# Swaps in a minibinder for inosine-5'-monophosphate dehydrogenase

The target is inosine-5'-monophosphate dehydrogenase from an unclassified Mesorhizobium.

Target sequence: MQVQEIMSRRTELVGPNTTIRDAARKMRADNLGALPVGENDRLVGMVTDRDIVMRGVAEERSAGNTTVREVMSEHVYWCFDDADITDAAKIMAKHQVRRLPVINHDKRLVGVIALADLGRTDEEAAKIALEGVSEATDDPRR

Starting binder sequence: DDDDDDDDDDDDDDELDRAFRRAYRETMRLVMGRGFHGFEAWDKLSSIYKKFKSAKSRKKRLELISELKELLDILKAEDEEEEQ

All structures and binding outcomes here are computed predictions, not measurements.

## Mutant 1: Met32Leu

Does the binder swap Met32Leu help predicted binding, hurt it, or neither?

Prediction: It hurts badly. In the starting design, which remains the incumbent, Met32 reaches from helix 1 to the target's Trp78, Cys79, Phe80, Ala83 and Ile91. With leucine, the binder cannot be placed reliably. This hydrophobic patch may suit a flexible, unbranched side chain.

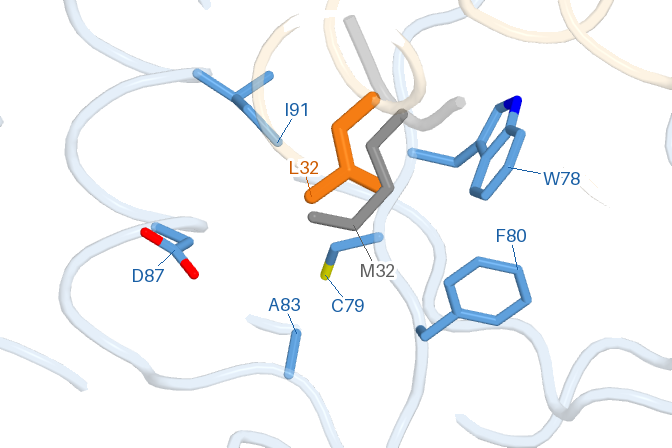
Met32Leu, with the old side chain gray, the new one orange, and target residues including Trp78, Phe80 and Ile91 blue. The close-ups each come from a single predicted structure, whose polar contacts are dashed; the text follows the consensus of the predictions, so the two can differ.

## Mutant 2: Tyr49His

Would a Tyr49His mutant be expected to lose grip?

Prediction: Yes, its grip loosens, and the incumbent stays. Tyr49 in helix 2 rests against target His105, whereas histidine only grazes target Asp82. Losing that packing probably outweighs a new hydrogen bond from binder Arg25 to target Thr86.

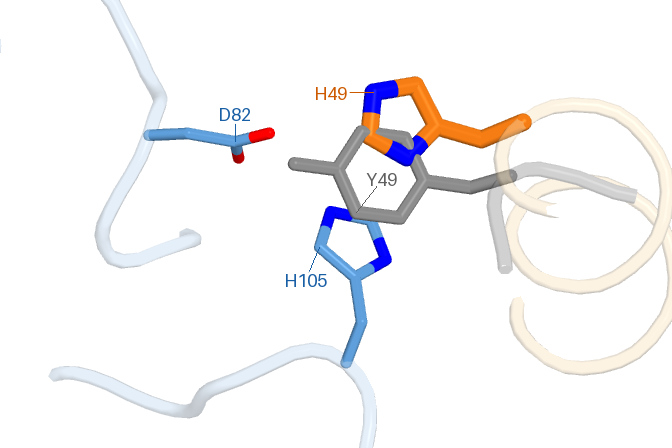
Tyr49His with target Asp82 and His105.

## Mutant 3: Arg25Lys/Gly35Phe

With Arg25Lys/Gly35Phe, does modeled binding go down?

Prediction: Yes, it drops, and neither swap is kept. Arg25 in helix 1 forms salt bridges with target Asp84 and Asp87, while lysine finds no lasting partner. In the binder's loop, Phe35 meets target His75, Val76 and Tyr77 but lacks glycine's backbone hydrogen bond to Trp78. Binder Phe36 also leaves target Val44. Either swap could be responsible.

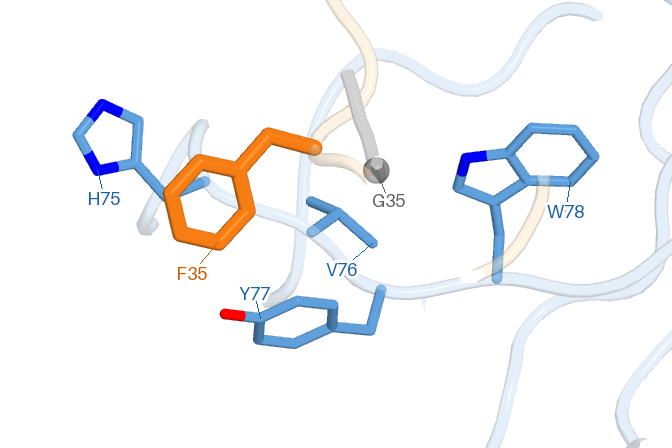
Gly35Phe with target His75, Val76, Tyr77 and Trp78.

## Mutant 4: Leu45Phe/Ser46Gln

Where does Leu45Phe/Ser46Gln stand in predicted binding?

Prediction: Behind the incumbent, which stays. In helix 2, Leu45 touches target Phe80, but phenylalanine leans on target His105 instead. Gln46 retains serine's hydrogen bond to that histidine. The lost hydrophobic contact is a plausible cost, though neither swap is tested alone.

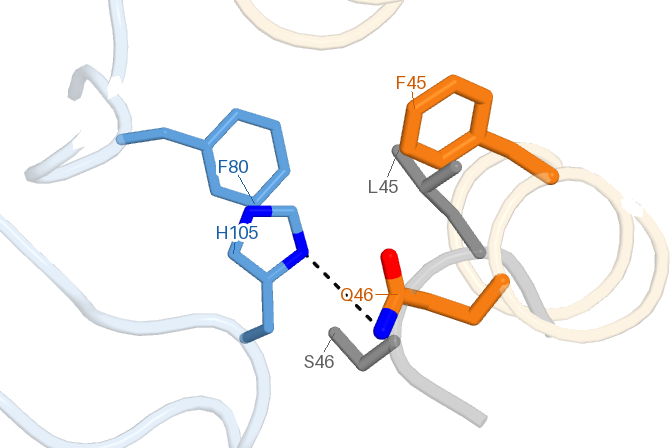
Leu45Phe/Ser46Gln with target Phe80 and His105.

## Mutant 5: Phe36Tyr

Does Phe36Tyr make the modeled association less stable?

Prediction: No, stability is about the same, and the incumbent remains. The binder's loop residue Phe36 lies against target Leu43, Val44, Gly45, Glu74 and Val76. Tyrosine keeps the Val44 contact, hydrogen-bonds to target Arg42 and pairs backbones with Val76. The polar gains may offset the reduced packing.

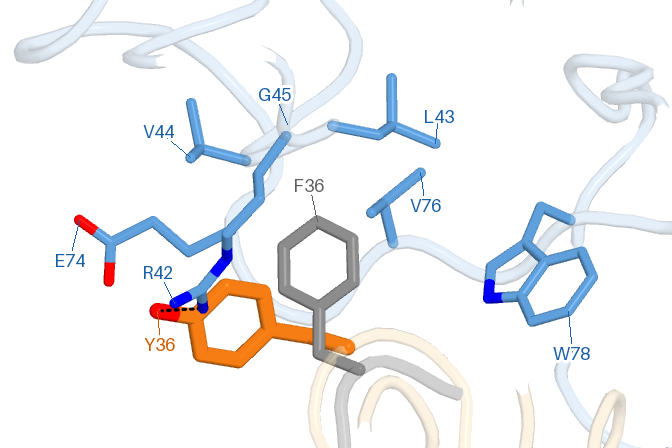
Phe36Tyr with target residues including Arg42, Val44 and Val76.

## Mutant 6: Asp43Ser

Is the Asp43Ser mutant predicted to hold on as well as the incumbent?

Prediction: Yes, about as well, but it is not adopted. This helix 2 position trades a salt bridge with target Lys107 for a hydrogen bond, and binder Arg25 loses its bridge to target Asp84. A neutral polar partner seems sufficient for the lysine.

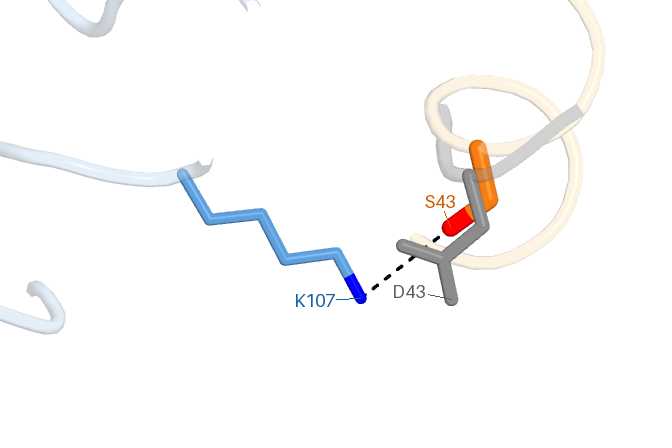
Asp43Ser with target Lys107.

## Mutant 7: Ser46Asn

Is Ser46Asn helpful, harmful or neutral for predicted binding?

Prediction: Harmful, so serine stays. Both side chains touch and hydrogen-bond to target His105 from helix 2, so the local contacts do not explain the decline. Binder Arg25 loses its salt bridge to target Asp84, but the same loss is tolerated with Asp43Ser.

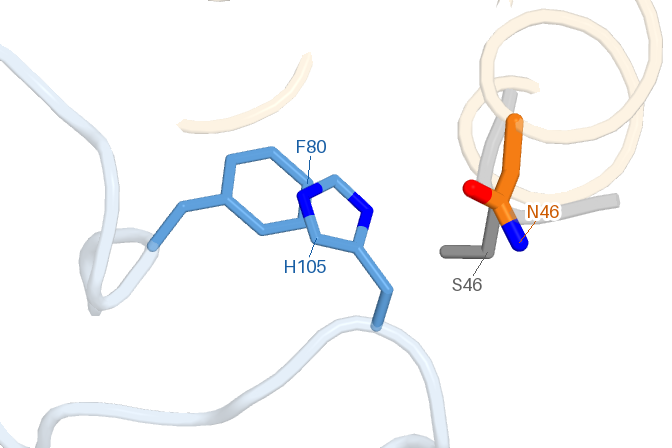
Ser46Asn with target Phe80 and His105.

## Mutant 8: Phe36Leu

Would Phe36Leu loosen the binder's modeled grip?

Prediction: No, its grip is much the same, and the incumbent stands. Leucine keeps the loop against target Leu43, Val44 and Val76, loses Gly45 and Glu74, and adds a backbone hydrogen bond with Val76. Binder Arg25 gains a hydrogen bond to target Thr86. An aromatic ring appears unnecessary at position 36.

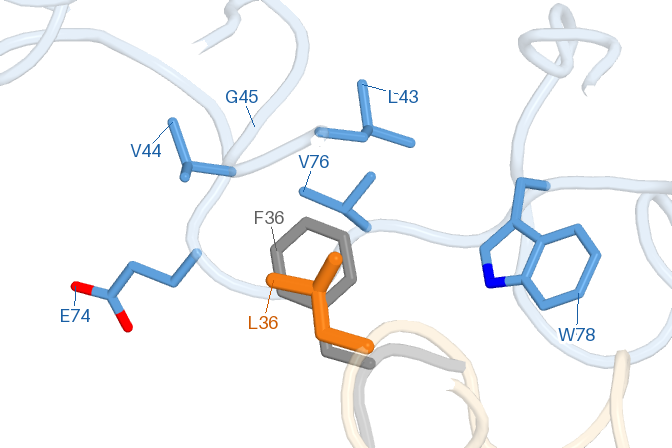
Phe36Leu with target residues including Leu43, Val44 and Val76.

## Mutant 9: Met28Gln/Phe36Asn

If Met28Gln/Phe36Asn is introduced, does predicted binding fall?

Prediction: No, it rises, and this mutant becomes the incumbent. In helix 1, Gln28 preserves methionine's contacts with target Phe80 and Ala83 and adds a hydrogen bond to Asp82. In the loop, Asn36 gives up most of phenylalanine's packing but hydrogen-bonds to the backbone of target Glu74 and Val76. Binder His37 also meets target His75. Both amides plausibly satisfy polar groups beside the hydrophobic patch, but their contributions cannot be separated.

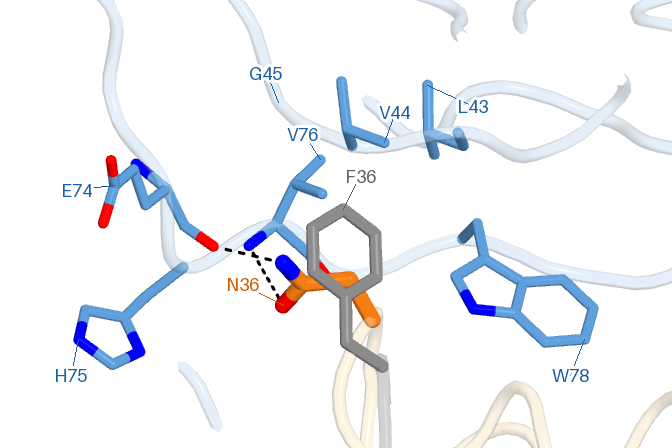
Phe36Asn with target residues including Glu74, His75 and Val76.

## Mutant 10: Gly33Ala/Phe39Arg

How does Gly33Ala/Phe39Arg compare with the incumbent in computed binding?

Prediction: It comes out ahead, and both swaps carry forward. Ala33, like glycine, only brushes target Tyr77 and His95. In helix 2, Phe39 contacts target Arg42, Leu43 and Trp78, whereas arginine has no consistent partner. Binder Asn36 gains contact with target His75. These contacts hardly explain the gain, although alanine may steady helix 1.

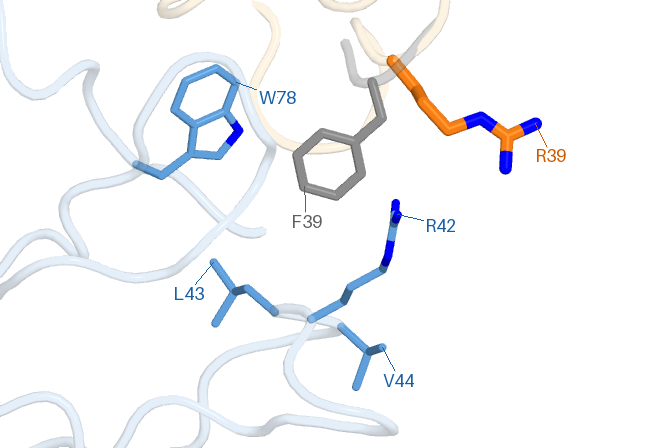
Phe39Arg with target Arg42, Leu43, Val44 and Trp78.

## Mutant 11: Asp43Ser

Does Asp43Ser destabilize this incumbent's modeled complex?

Prediction: No, stability is roughly unchanged, and Asp43 stays. A hydrogen bond again replaces the salt bridge from helix 2 to target Lys107, suggesting that the charge is optional here too.

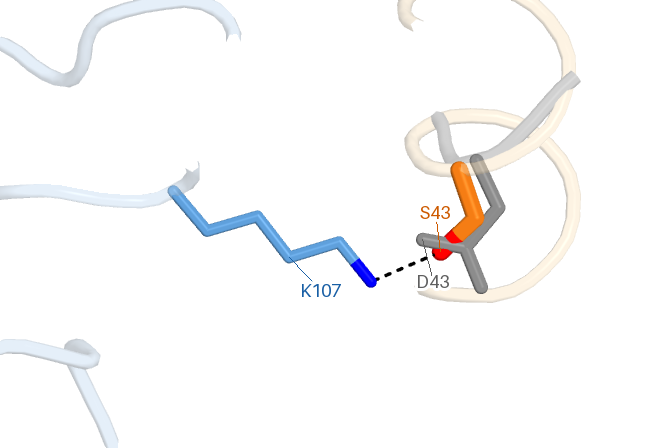
Asp43Ser beside target Lys107.

## Mutant 12: Arg29Lys/Tyr49Gln

Is Arg29Lys/Tyr49Gln expected to hold the target as well as before?

Prediction: No, it holds less well and is dropped. Lys29 in helix 1 keeps arginine's salt bridge to target Asp87, and Gln49 in helix 2 still touches target His105. Binder Asn36 loses contact with target His75. Tyr49His also fares worse, hinting that tyrosine matters, but the lysine could contribute.

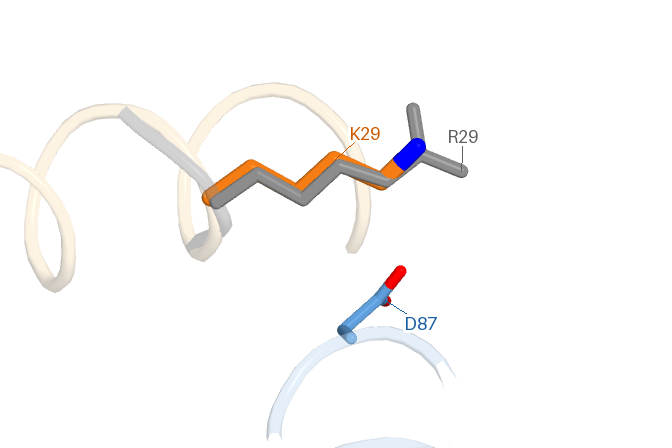
Arg29Lys with target Asp87.

## Mutant 13: Gln28Ser/Val31Leu

Does Gln28Ser/Val31Leu help, hurt or leave predicted binding alone?

Prediction: It hurts greatly, so the incumbent stays. In helix 1, Gln28 contacts target Phe80, Asp82 and Ala83, while Val31 sits against target Trp78 and Phe80. The mutant yields no trustworthy arrangement to compare. Serine may be too short, leucine too bulky, or both.

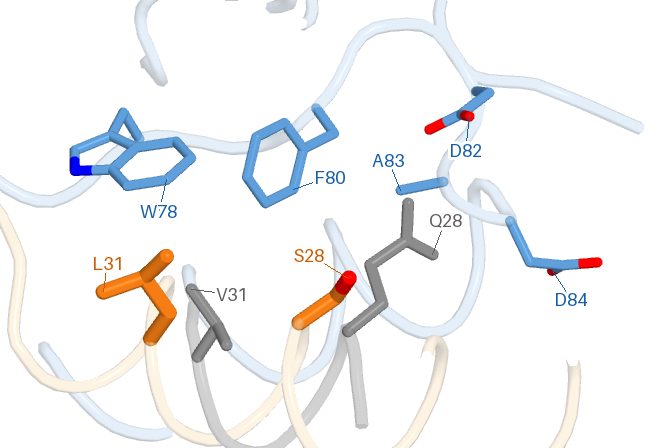
Gln28Ser/Val31Leu with target residues including Trp78, Phe80 and Asp82.

## Mutant 14: Met32Asn/Tyr49Ser

Would Met32Asn/Tyr49Ser be expected to weaken the grip?

Prediction: Yes, severely, and it is discarded. The swaps remove the methionine on the target's hydrophobic patch and the tyrosine against target His105, and no dependable complex emerges. Small polar replacements probably cover these surfaces poorly. Earlier single swaps show that both positions are sensitive.

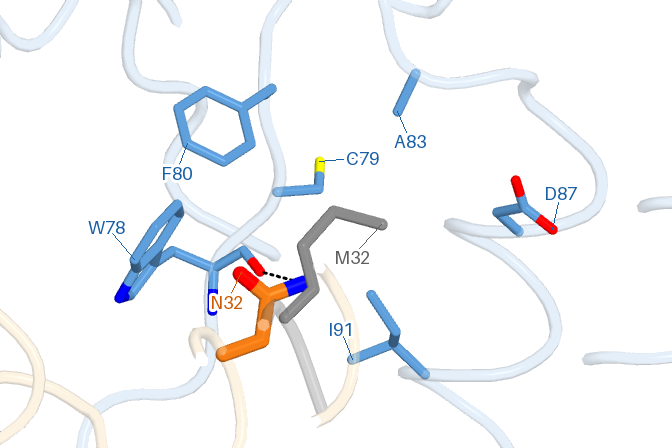
Met32Asn with target residues including Trp78, Phe80 and Ile91.

## Mutant 15: Gln28Leu/Leu45Ser

Does computed binding go down with Gln28Leu/Leu45Ser?

Prediction: Yes, it drops sharply, and the incumbent remains. Leu28 touches target Phe80 but loses Ala83 and the hydrogen bond to Asp82. Ser45 gives up leucine's contact with Phe80. Binder Tyr24 also parts from target Asp82, and binder Arg25 loses its bridge to target Asp84. Either swap, or both, may unsettle how the helices sit.

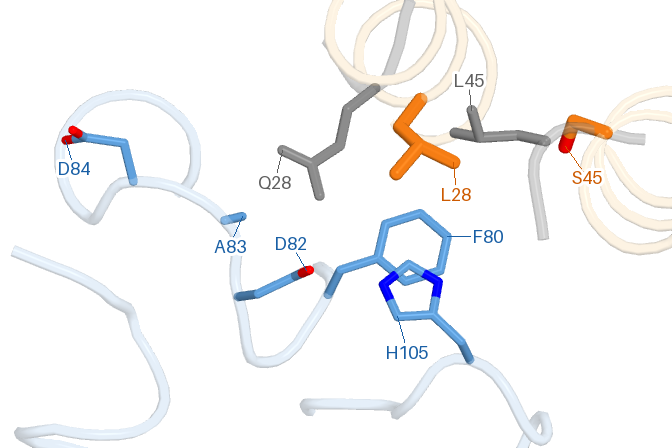
Gln28Leu/Leu45Ser with target residues including Phe80, Asp82 and Ala83.

## Mutant 16: Trp42Gln

Where does Trp42Gln stand against the incumbent in predicted binding?

Prediction: Ahead, and it is adopted. Trp42 in helix 2 contacts target Trp78, Phe80, Ile103 and Lys107, while glutamine retains only Trp78. The gain belongs to this single swap, but the reduced contacts do not explain it.

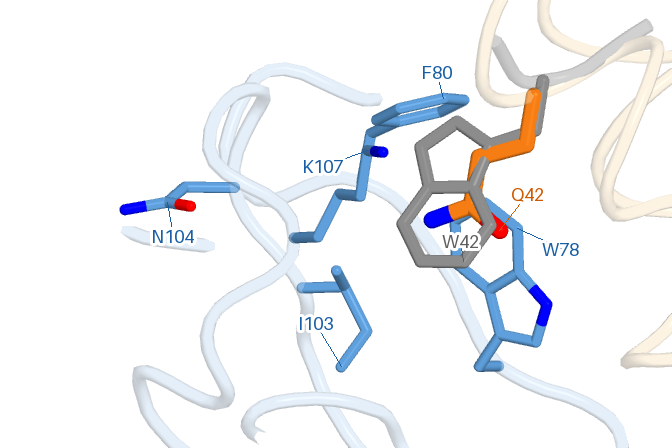
Trp42Gln with target residues including Trp78, Phe80, Ile103 and Lys107.

## The design with Met28Gln/Gly33Ala/Phe36Asn/Phe39Arg/Trp42Gln

Mutant 16 is the best overall, with a confidently modeled interface and far better predicted binding than the start.

Final binder sequence: DDDDDDDDDDDDDDELDRAFRRAYRETQRLVMARGNHGREAQDKLSSIYKKFKSAKSRKKRLELISELKELLDILKAEDEEEEQ

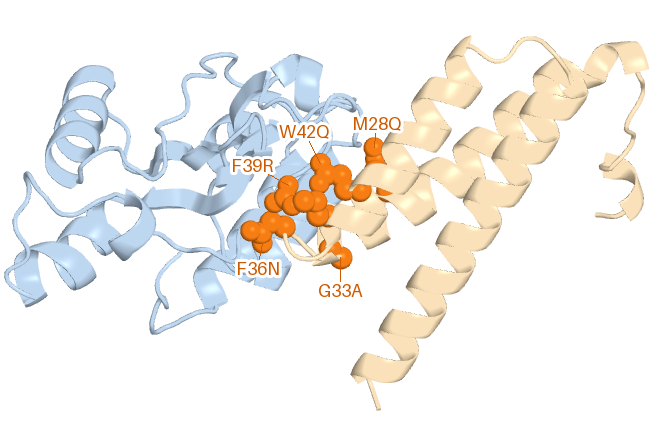
The final complex, with the target pale blue, the binder pale orange and side chains that differ from the start as orange spheres.

## What this target wants

The predictions favor a hydrophobic center, with binder Met32, Val31 and Leu45 around target Phe80. The evidence is clearest for Met32, where even leucine is very costly.

Around that center, they favor polar partners. Binder Tyr24 and Gln28 hydrogen-bond to target Asp82, while binder Arg25 and Arg29 answer the negative charge around target Asp84 and Asp87. Binder Ser46, Tyr49 and Lys50 gather at target His105, and binder Gly35 and Asn36 hydrogen-bond along the target's Glu74 to Trp78 stretch.

Binder position 36 accepts varied side chains, and position 43 tolerates serine in both backgrounds tested. Large aromatics are not automatically better: glutamine beats tryptophan at 42, and Arg39 is favored together with Ala33. The predictions argue against replacing Met32 or Tyr49 and against enlarging Ser46. On paired swaps alone, they also discourage disturbing Arg25, Gln28, Arg29, Val31, Gly35 or Leu45.